# Designing a minibinder for a Lentisphaera GreA/GreB domain protein

The target is the transcription elongation factor GreA/GreB C-terminal domain-containing protein from Lentisphaera.

Target sequence: MNKNELVKVILERLRGDYQESLDAINETAETATHEENIAKSKYDTKSIEAAYLVEGQIKRNGELEAEIAAYQAMRIRSFGKKSRALLSALIKLEDESGQTIDLFMGPQAGGMIIEGVQVITPPSPLGQALLGKYCGDEVSLELEGKIQKYRVLDLN

Starting binder: LEEEIRRRLPPSQRRLGRFIRRIARRIGDDEQRELMLRLIARALRRGDVKRAASIALTFAANSIDADDLDEYDADLEVVMAYAR

All structures and binding effects here are predictions, not measurements, and they may be mistaken.

## Helix 5 and the binder's tail

The first design puts isoleucine in place of the binder's Leu69 and tyrosine in place of its Arg84. Leu69, in helix 5, rests against the target's Arg84 and Leu86, while the binder's own Arg84, its last residue, hydrogen-bonds to the target's Gln128. The pair ranks far worse than the start. No reliable binding arrangement emerges, and the blame cannot be assigned to either replacement.

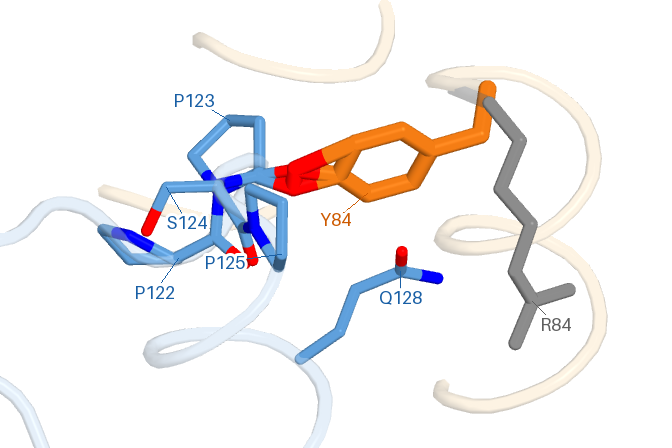
Tyrosine in place of the binder's Arg84 near the target's Pro123, Pro125 and Gln128, with the old side chain gray, the new one orange and target residues blue. These views use one predicted model apiece and draw its polar contacts as dashes; some don't hold up in repeat predictions, and the text doesn't count them.

## Helix 4 and the target's prolines

Again from the start, glutamate goes in place of Ala61. This helix 4 alanine makes a backbone hydrogen bond with the target's Leu87 and nestles among Leu87, Pro122 and Leu131. The result ranks far worse, and its position on the target is uncertain. Glutamate probably brings too much bulk, and an unpartnered charge, into a tight nonpolar spot.

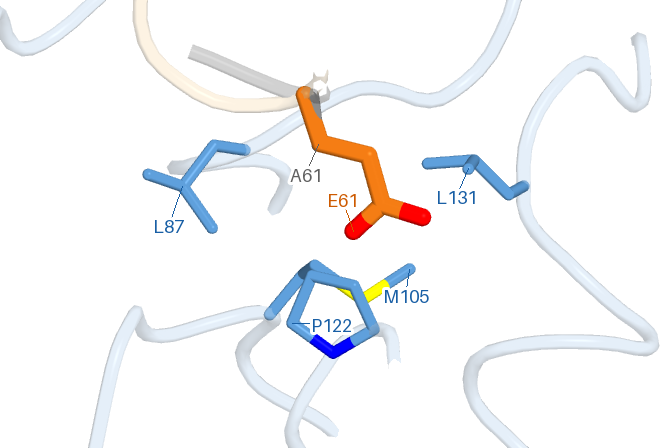
Glutamate in place of Ala61, overlaid on the earlier pose, with the target's Leu87, Pro122 and Leu131.

Next comes isoleucine in place of Thr58, which lies against the target's Pro107 and Pro122. This ranks far better and becomes the best design so far. Ile58 keeps both prolines and reaches Pro123 too. Elsewhere, the binder's Met80 gains a backbone hydrogen bond to the target's Gln128, and its Gln32 leaves the target's Ala73. Isoleucine branches as threonine does but is longer and has no hydroxyl, which likely suits the nonpolar proline rings.

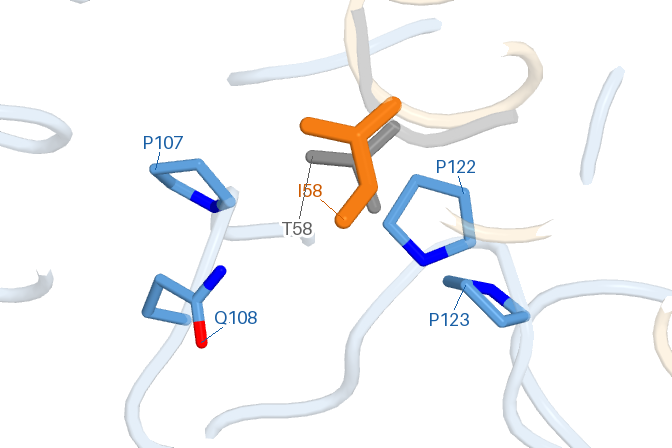
Isoleucine in place of Thr58, with the target's Pro107, Pro122 and Pro123.

With Ile58 carried forward, proline goes in place of its neighbor Leu57, which touches the target's Pro123. The design ranks far worse, with no dependable placement on the target. Proline lacks the backbone hydrogen that a helix needs and may distort helix 4, besides removing leucine's reach.

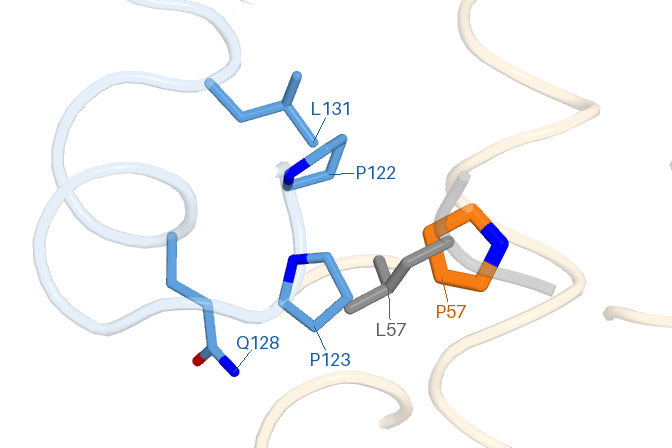
Proline in place of Leu57, overlaid on the earlier pose, with the target's Pro122, Pro123, Gln128 and Leu131.

Another design tries phenylalanine in place of Ile58, the residue spanning the target's Pro107, Pro122 and Pro123. It ranks far worse, and the prediction cannot settle on a complex. Being nonpolar is apparently not enough here: a rigid ring may be too large for the space between the prolines.

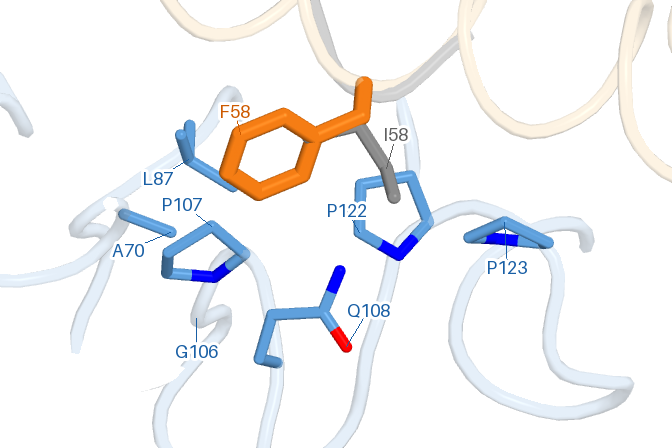
Phenylalanine in place of Ile58, overlaid on the earlier pose, with the target's Pro107, Pro122 and Pro123.

## Helix 5 beside the target's Gln128

Lysine now goes in place of Met80, which lies along the target's Gln128 and Leu131 and hydrogen-bonds to Gln128 through its own backbone. The ranking improves, and Lys80 joins the best design so far. The lysine touches the same residues, and its side chain bonds to the backbone of Gln128. Its flexible carbon stem can probably do methionine's job, while the amino tip may add a modest benefit in this setting.

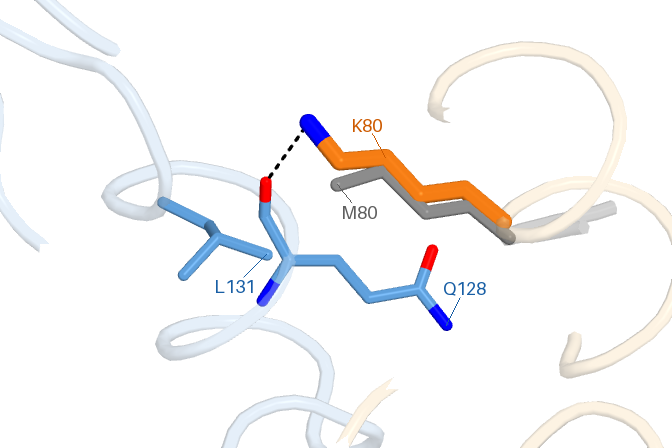
Lysine in place of Met80, with the target's Gln128 and Leu131.

Then comes histidine in place of Lys80, with those same Gln128 and Leu131 contacts at stake. This design ranks far worse and leaves the docking in doubt. A short, stiff ring probably cannot follow the surface as lysine and methionine do.

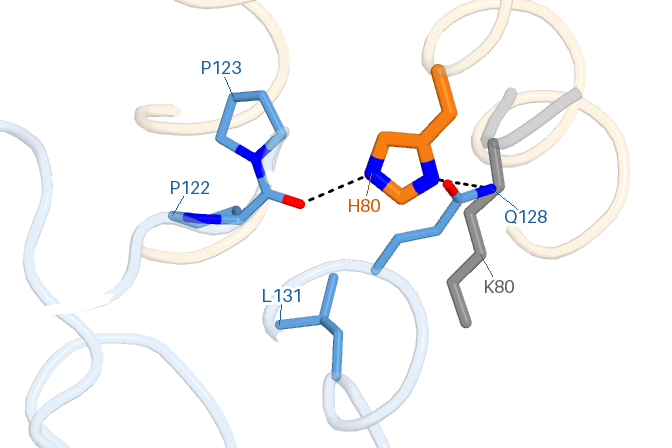
Histidine in place of Lys80, with the target's Pro122, Pro123, Gln128 and Leu131.

## The middle of helix 4

The next replacement is leucine in place of Ala61. In the best design so far, this alanine touches the target's Leu87 and Pro122, and its backbone bonds to Arg77 and Leu87. Leucine ranks far worse. It contacts Pro122 and Leu131 and keeps the Arg77 bond, but loses Leu87 entirely, backbone bond included. The binder's Lys80 also loses its bond to the target's Gln128. Taken with glutamate, this suggests a size limit: alanine lets the two backbones come close enough to pair.

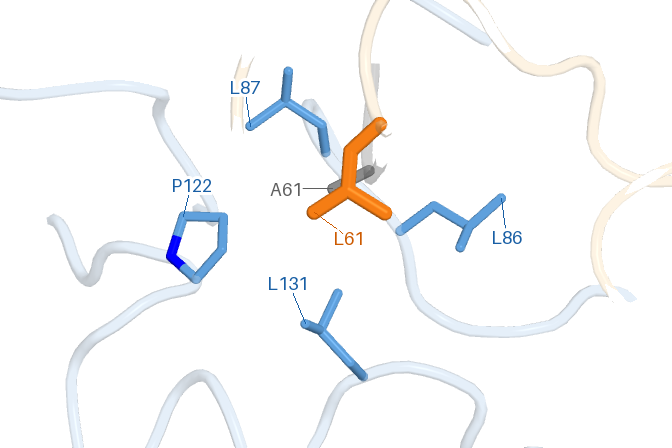
Leucine in place of Ala61, with the target's Leu87, Pro122 and Leu131.

Isoleucine in place of Leu57 changes a residue that now only grazes the target's Pro122, Pro123, Gln128 and Leu131. The design ranks far worse. Ile57 does touch Pro122, so the contacts offer little explanation. Isoleucine branches nearer the backbone and, like proline, may disturb how helix 4 sits.

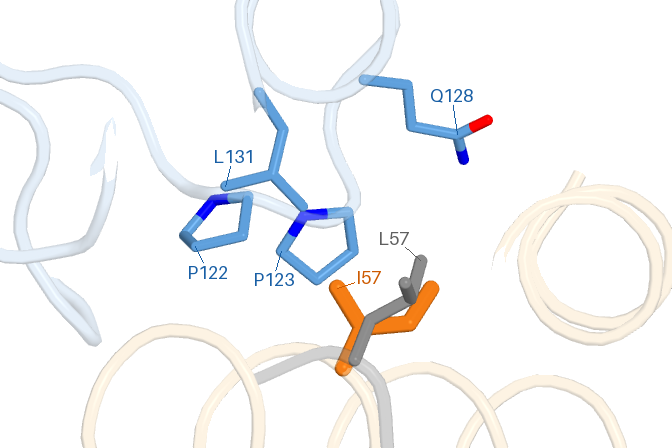
Isoleucine in place of Leu57, with the target's Pro122, Pro123, Gln128 and Leu131.

## The turn from helix 4 into helix 5

The following design combines alanine in place of Ser63 with glutamine in place of Ala66. Ser63, at the end of helix 4, brushes the target's Arg75 and Arg77, and Ala66, in the next loop, brushes its Leu86. Together they rank better, and both enter the best design so far. The backbone of Ala63 bonds to the target's Arg75, while Gln66 reaches the target's Ser83 and Arg84 and bonds to that arginine's backbone. Glutamine's length and polar tip plausibly help, but either replacement could account for the gain.

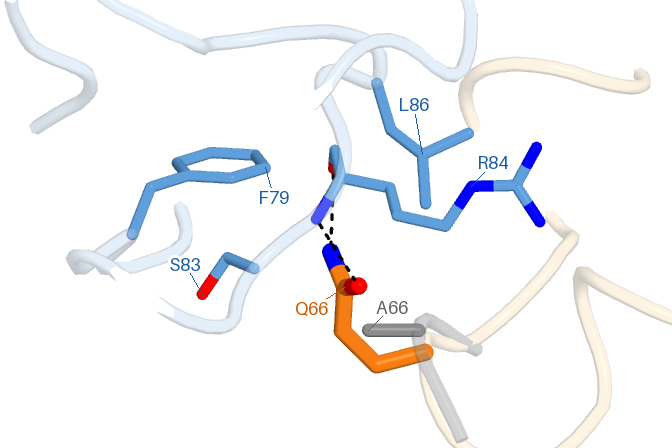
Glutamine in place of Ala66, with the target's Ser83, Arg84 and Leu86.

In helix 5, asparagine goes in place of Asp70, which forms a salt bridge with the target's Arg84. The ranking holds about level, and Asp70 stays. Asn70 still hydrogen-bonds to the arginine, so a neutral polar partner seems sufficient, perhaps because the binder's Asp73 also offers it a negative charge.

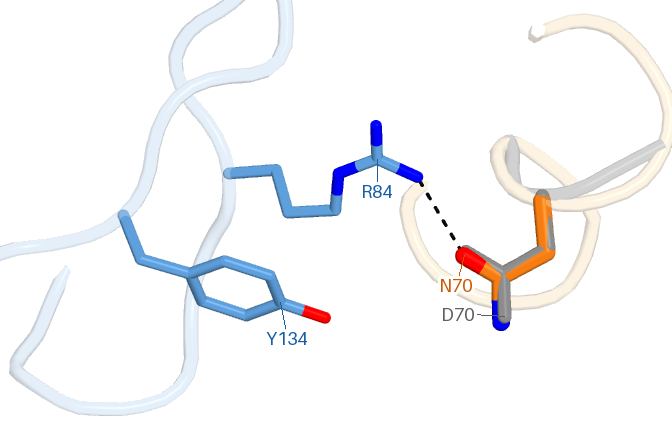
Asparagine in place of Asp70, with the target's Arg84 and Tyr134.

Tyrosine in place of Ala63 alters a residue that meets the target's Arg75 through a backbone hydrogen bond. It ranks about the same and is not kept. The bond survives, the ring leans against Arg75, and the binder's Arg84 bonds to the target's Gln128. There seems to be room for a large side chain here, but little reward.

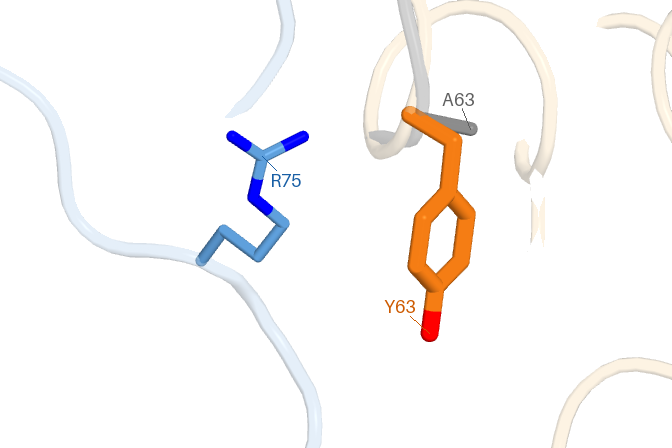
Tyrosine in place of Ala63, with the target's Arg75.

Another design has isoleucine in place of Ala63, at the same backbone link to the target's Arg75. Again the ranking hardly moves, and alanine remains. The link persists, and added contacts from the binder's Leu57 and Asn62 bring no clear gain. A bond made by the backbone would explain why such different side chains serve equally well.

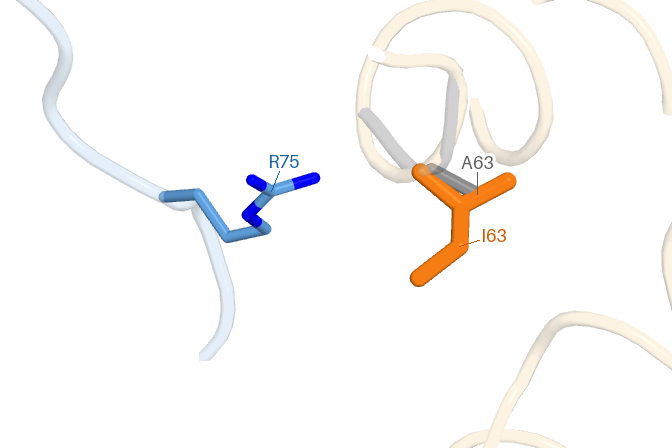
Isoleucine in place of Ala63, with the target's Arg75.

## Across helices 4 and 5

Isoleucine in place of Leu57 is now paired with phenylalanine in place of Asp70. The leucine lightly contacts the target's Pro122, Pro123, Gln128 and Leu131, and the aspartate pairs with its Arg84. The combination ranks far worse and yields no trustworthy complex. Ile57 was already costly alone in an earlier design, so the effect of Phe70 remains unknown, although it can form neither a salt bridge nor asparagine's hydrogen bond.

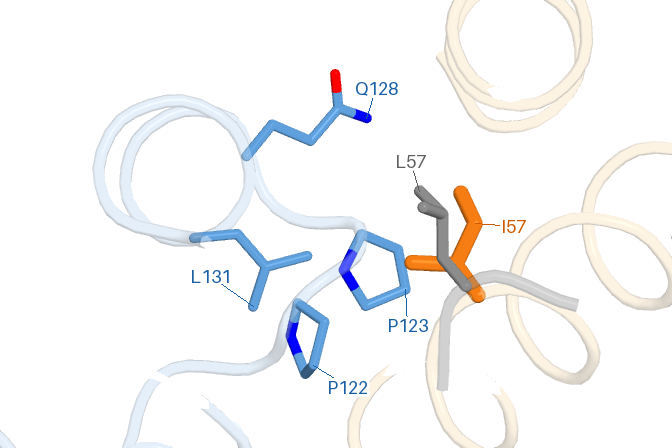
Isoleucine in place of Leu57, with the target's Pro122, Pro123, Gln128 and Leu131.

Next, methionine goes in place of Ile58, amid the target's Pro107, Pro122 and Pro123. This one ranks worse. Met58 retains only Pro107, and the binder's Ala61 and Asn62 lose contacts with the target's Leu87 and Arg75, respectively. Alongside threonine and phenylalanine, this suggests that the site prefers a compact, branched, nonpolar side chain.

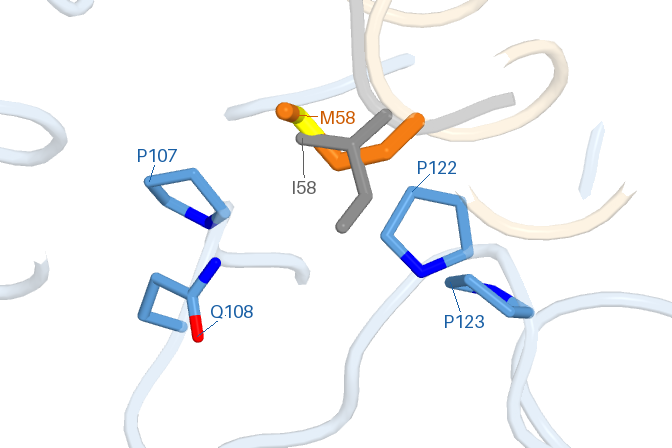
Methionine in place of Ile58, with the target's Pro107, Pro122 and Pro123.

Tryptophan in place of Leu69 enlarges the helix 5 residue that rests against the target's Arg84 and Leu86. The design ranks far worse. Trp69 keeps those neighbors and adds Leu131 and Gly132. However, the binder's Asp73 loses its salt bridge to the target's Arg84, and its Asn62 and Ala63 lose contacts with Arg75. The large ring probably shifts the binder, buying local contact at the expense of polar links elsewhere.

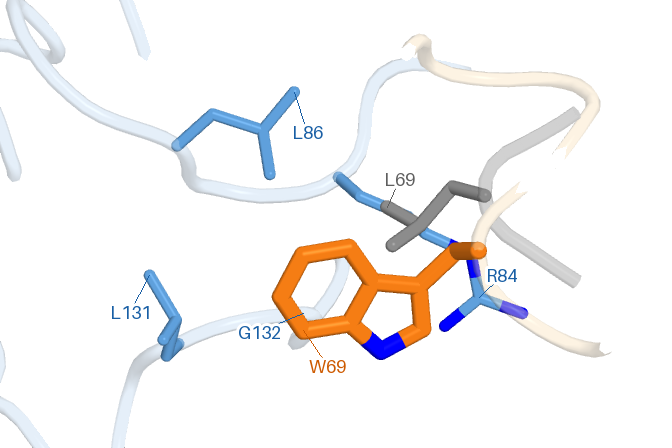
Tryptophan in place of Leu69, with the target's Arg84, Leu86, Leu131 and Gly132.

## Around the target's Ala73, Arg75 and Gln128

One design puts tyrosine in place of both Asn62 and the binder's Arg84. Asn62 hydrogen-bonds to the target's Arg75 through both backbone and side chain, and touches Leu87. The terminal arginine only skims the target's Gln128. The pair ranks far worse. Tyr62 keeps Leu87 but trades Arg75 for a backbone bond to Arg77, and the binder's Ala63 loses Arg75 as well. Tyr84 lies against the target's Pro125 and Gln128. Losing the Arg75 network is a plausible cause, but Tyr84 was also in the first design, and neither tyrosine is tested alone.

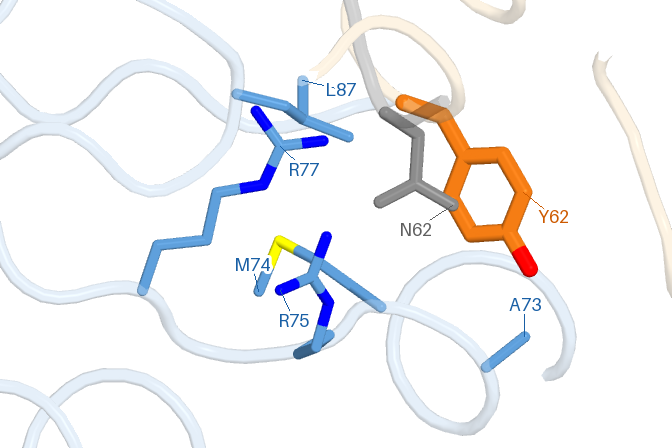
Tyrosine in place of Asn62, with the target's Arg75, Arg77 and Leu87.

Over in helix 3, tyrosine goes in place of Gln32, which touches the target's Ala73 in the best design so far. The outcome is a far worse ranking. Tyr32 still meets Ala73, but the binder's Ala61 and Asn62 lose backbone bonds to the target's Arg77 and Arg75, respectively. Extra bulk at this edge may nudge helix 4 out of alignment.

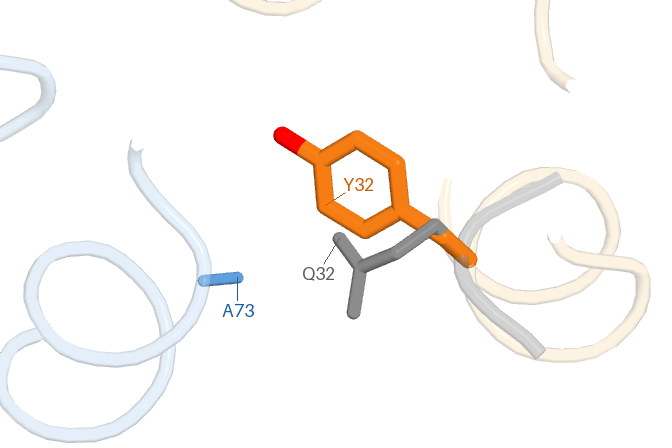
Tyrosine in place of Gln32, with the target's Ala73.

Methionine in place of Lys80 restores the starting residue. The lysine contacts the target's Gln128 and Leu131 and bonds to the backbone of Gln128, but also sits near the like charge of the target's Lys133. The two designs rank about equally, so Lys80 is retained. Met80 keeps the contacts while shedding both the bond and the charge, and the binder's Arg84 bonds to Gln128. These changes may cancel, and lysine's earlier advantage seems to depend on the rest of the design.

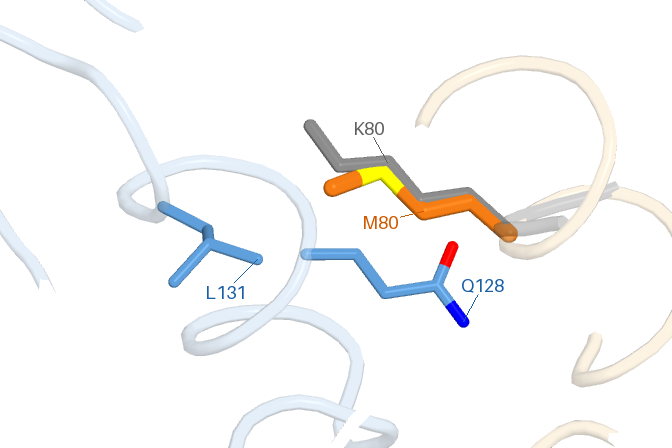
Methionine in place of Lys80, with the target's Gln128 and Leu131.

## The whole interface

The best design overall carries Ile58, Ala63, Gln66 and Lys80. It ranks far better than the start, and its interface is predicted with confidence.

Final binder: LEEEIRRRLPPSQRRLGRFIRRIARRIGDDEQRELMLRLIARALRRGDVKRAASIALIFAANAIDQDDLDEYDADLEVVKAYAR

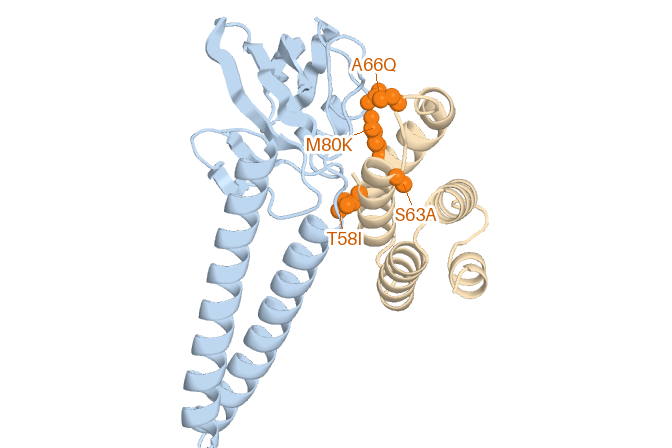
The final complex, with the target pale blue, the binder pale orange and side chains that differ from the start as orange spheres.

## What this target wants from a binder

The predictions favor a closely fitted helix 4. Binder position 58 does best with isoleucine against the target's Pro107, Pro122 and Pro123, ahead of threonine, methionine and phenylalanine. Position 61 favors small alanine, which allows backbone pairing with the target's Leu87. Position 57 favors leucine over isoleucine or proline, despite its light contacts.

Around the turn, the favored designs keep hydrogen bonds from binder residues 61 to 64 to the target's Arg75 and Arg77, with asparagine at 62 and a salt bridge from Asp65 to Arg75. Position 63 accepts alanine, isoleucine or tyrosine. Glutamine at 66 reaches the target's Ser83 and Arg84, though its benefit is seen only together with Ala63.

In helix 5, the predictions favor leucine at 69 and polar partners for the target's Arg84: aspartate or asparagine at 70, alongside Asp73. Position 80 suits a long, flexible lysine or methionine beside the target's Gln128 and Leu131.

They disfavor rings at binder positions 32, 58, 69 and 80, and added bulk at 61. On this surface, a larger side chain can gain neighbors of its own while costing the binder hydrogen bonds and salt bridges elsewhere.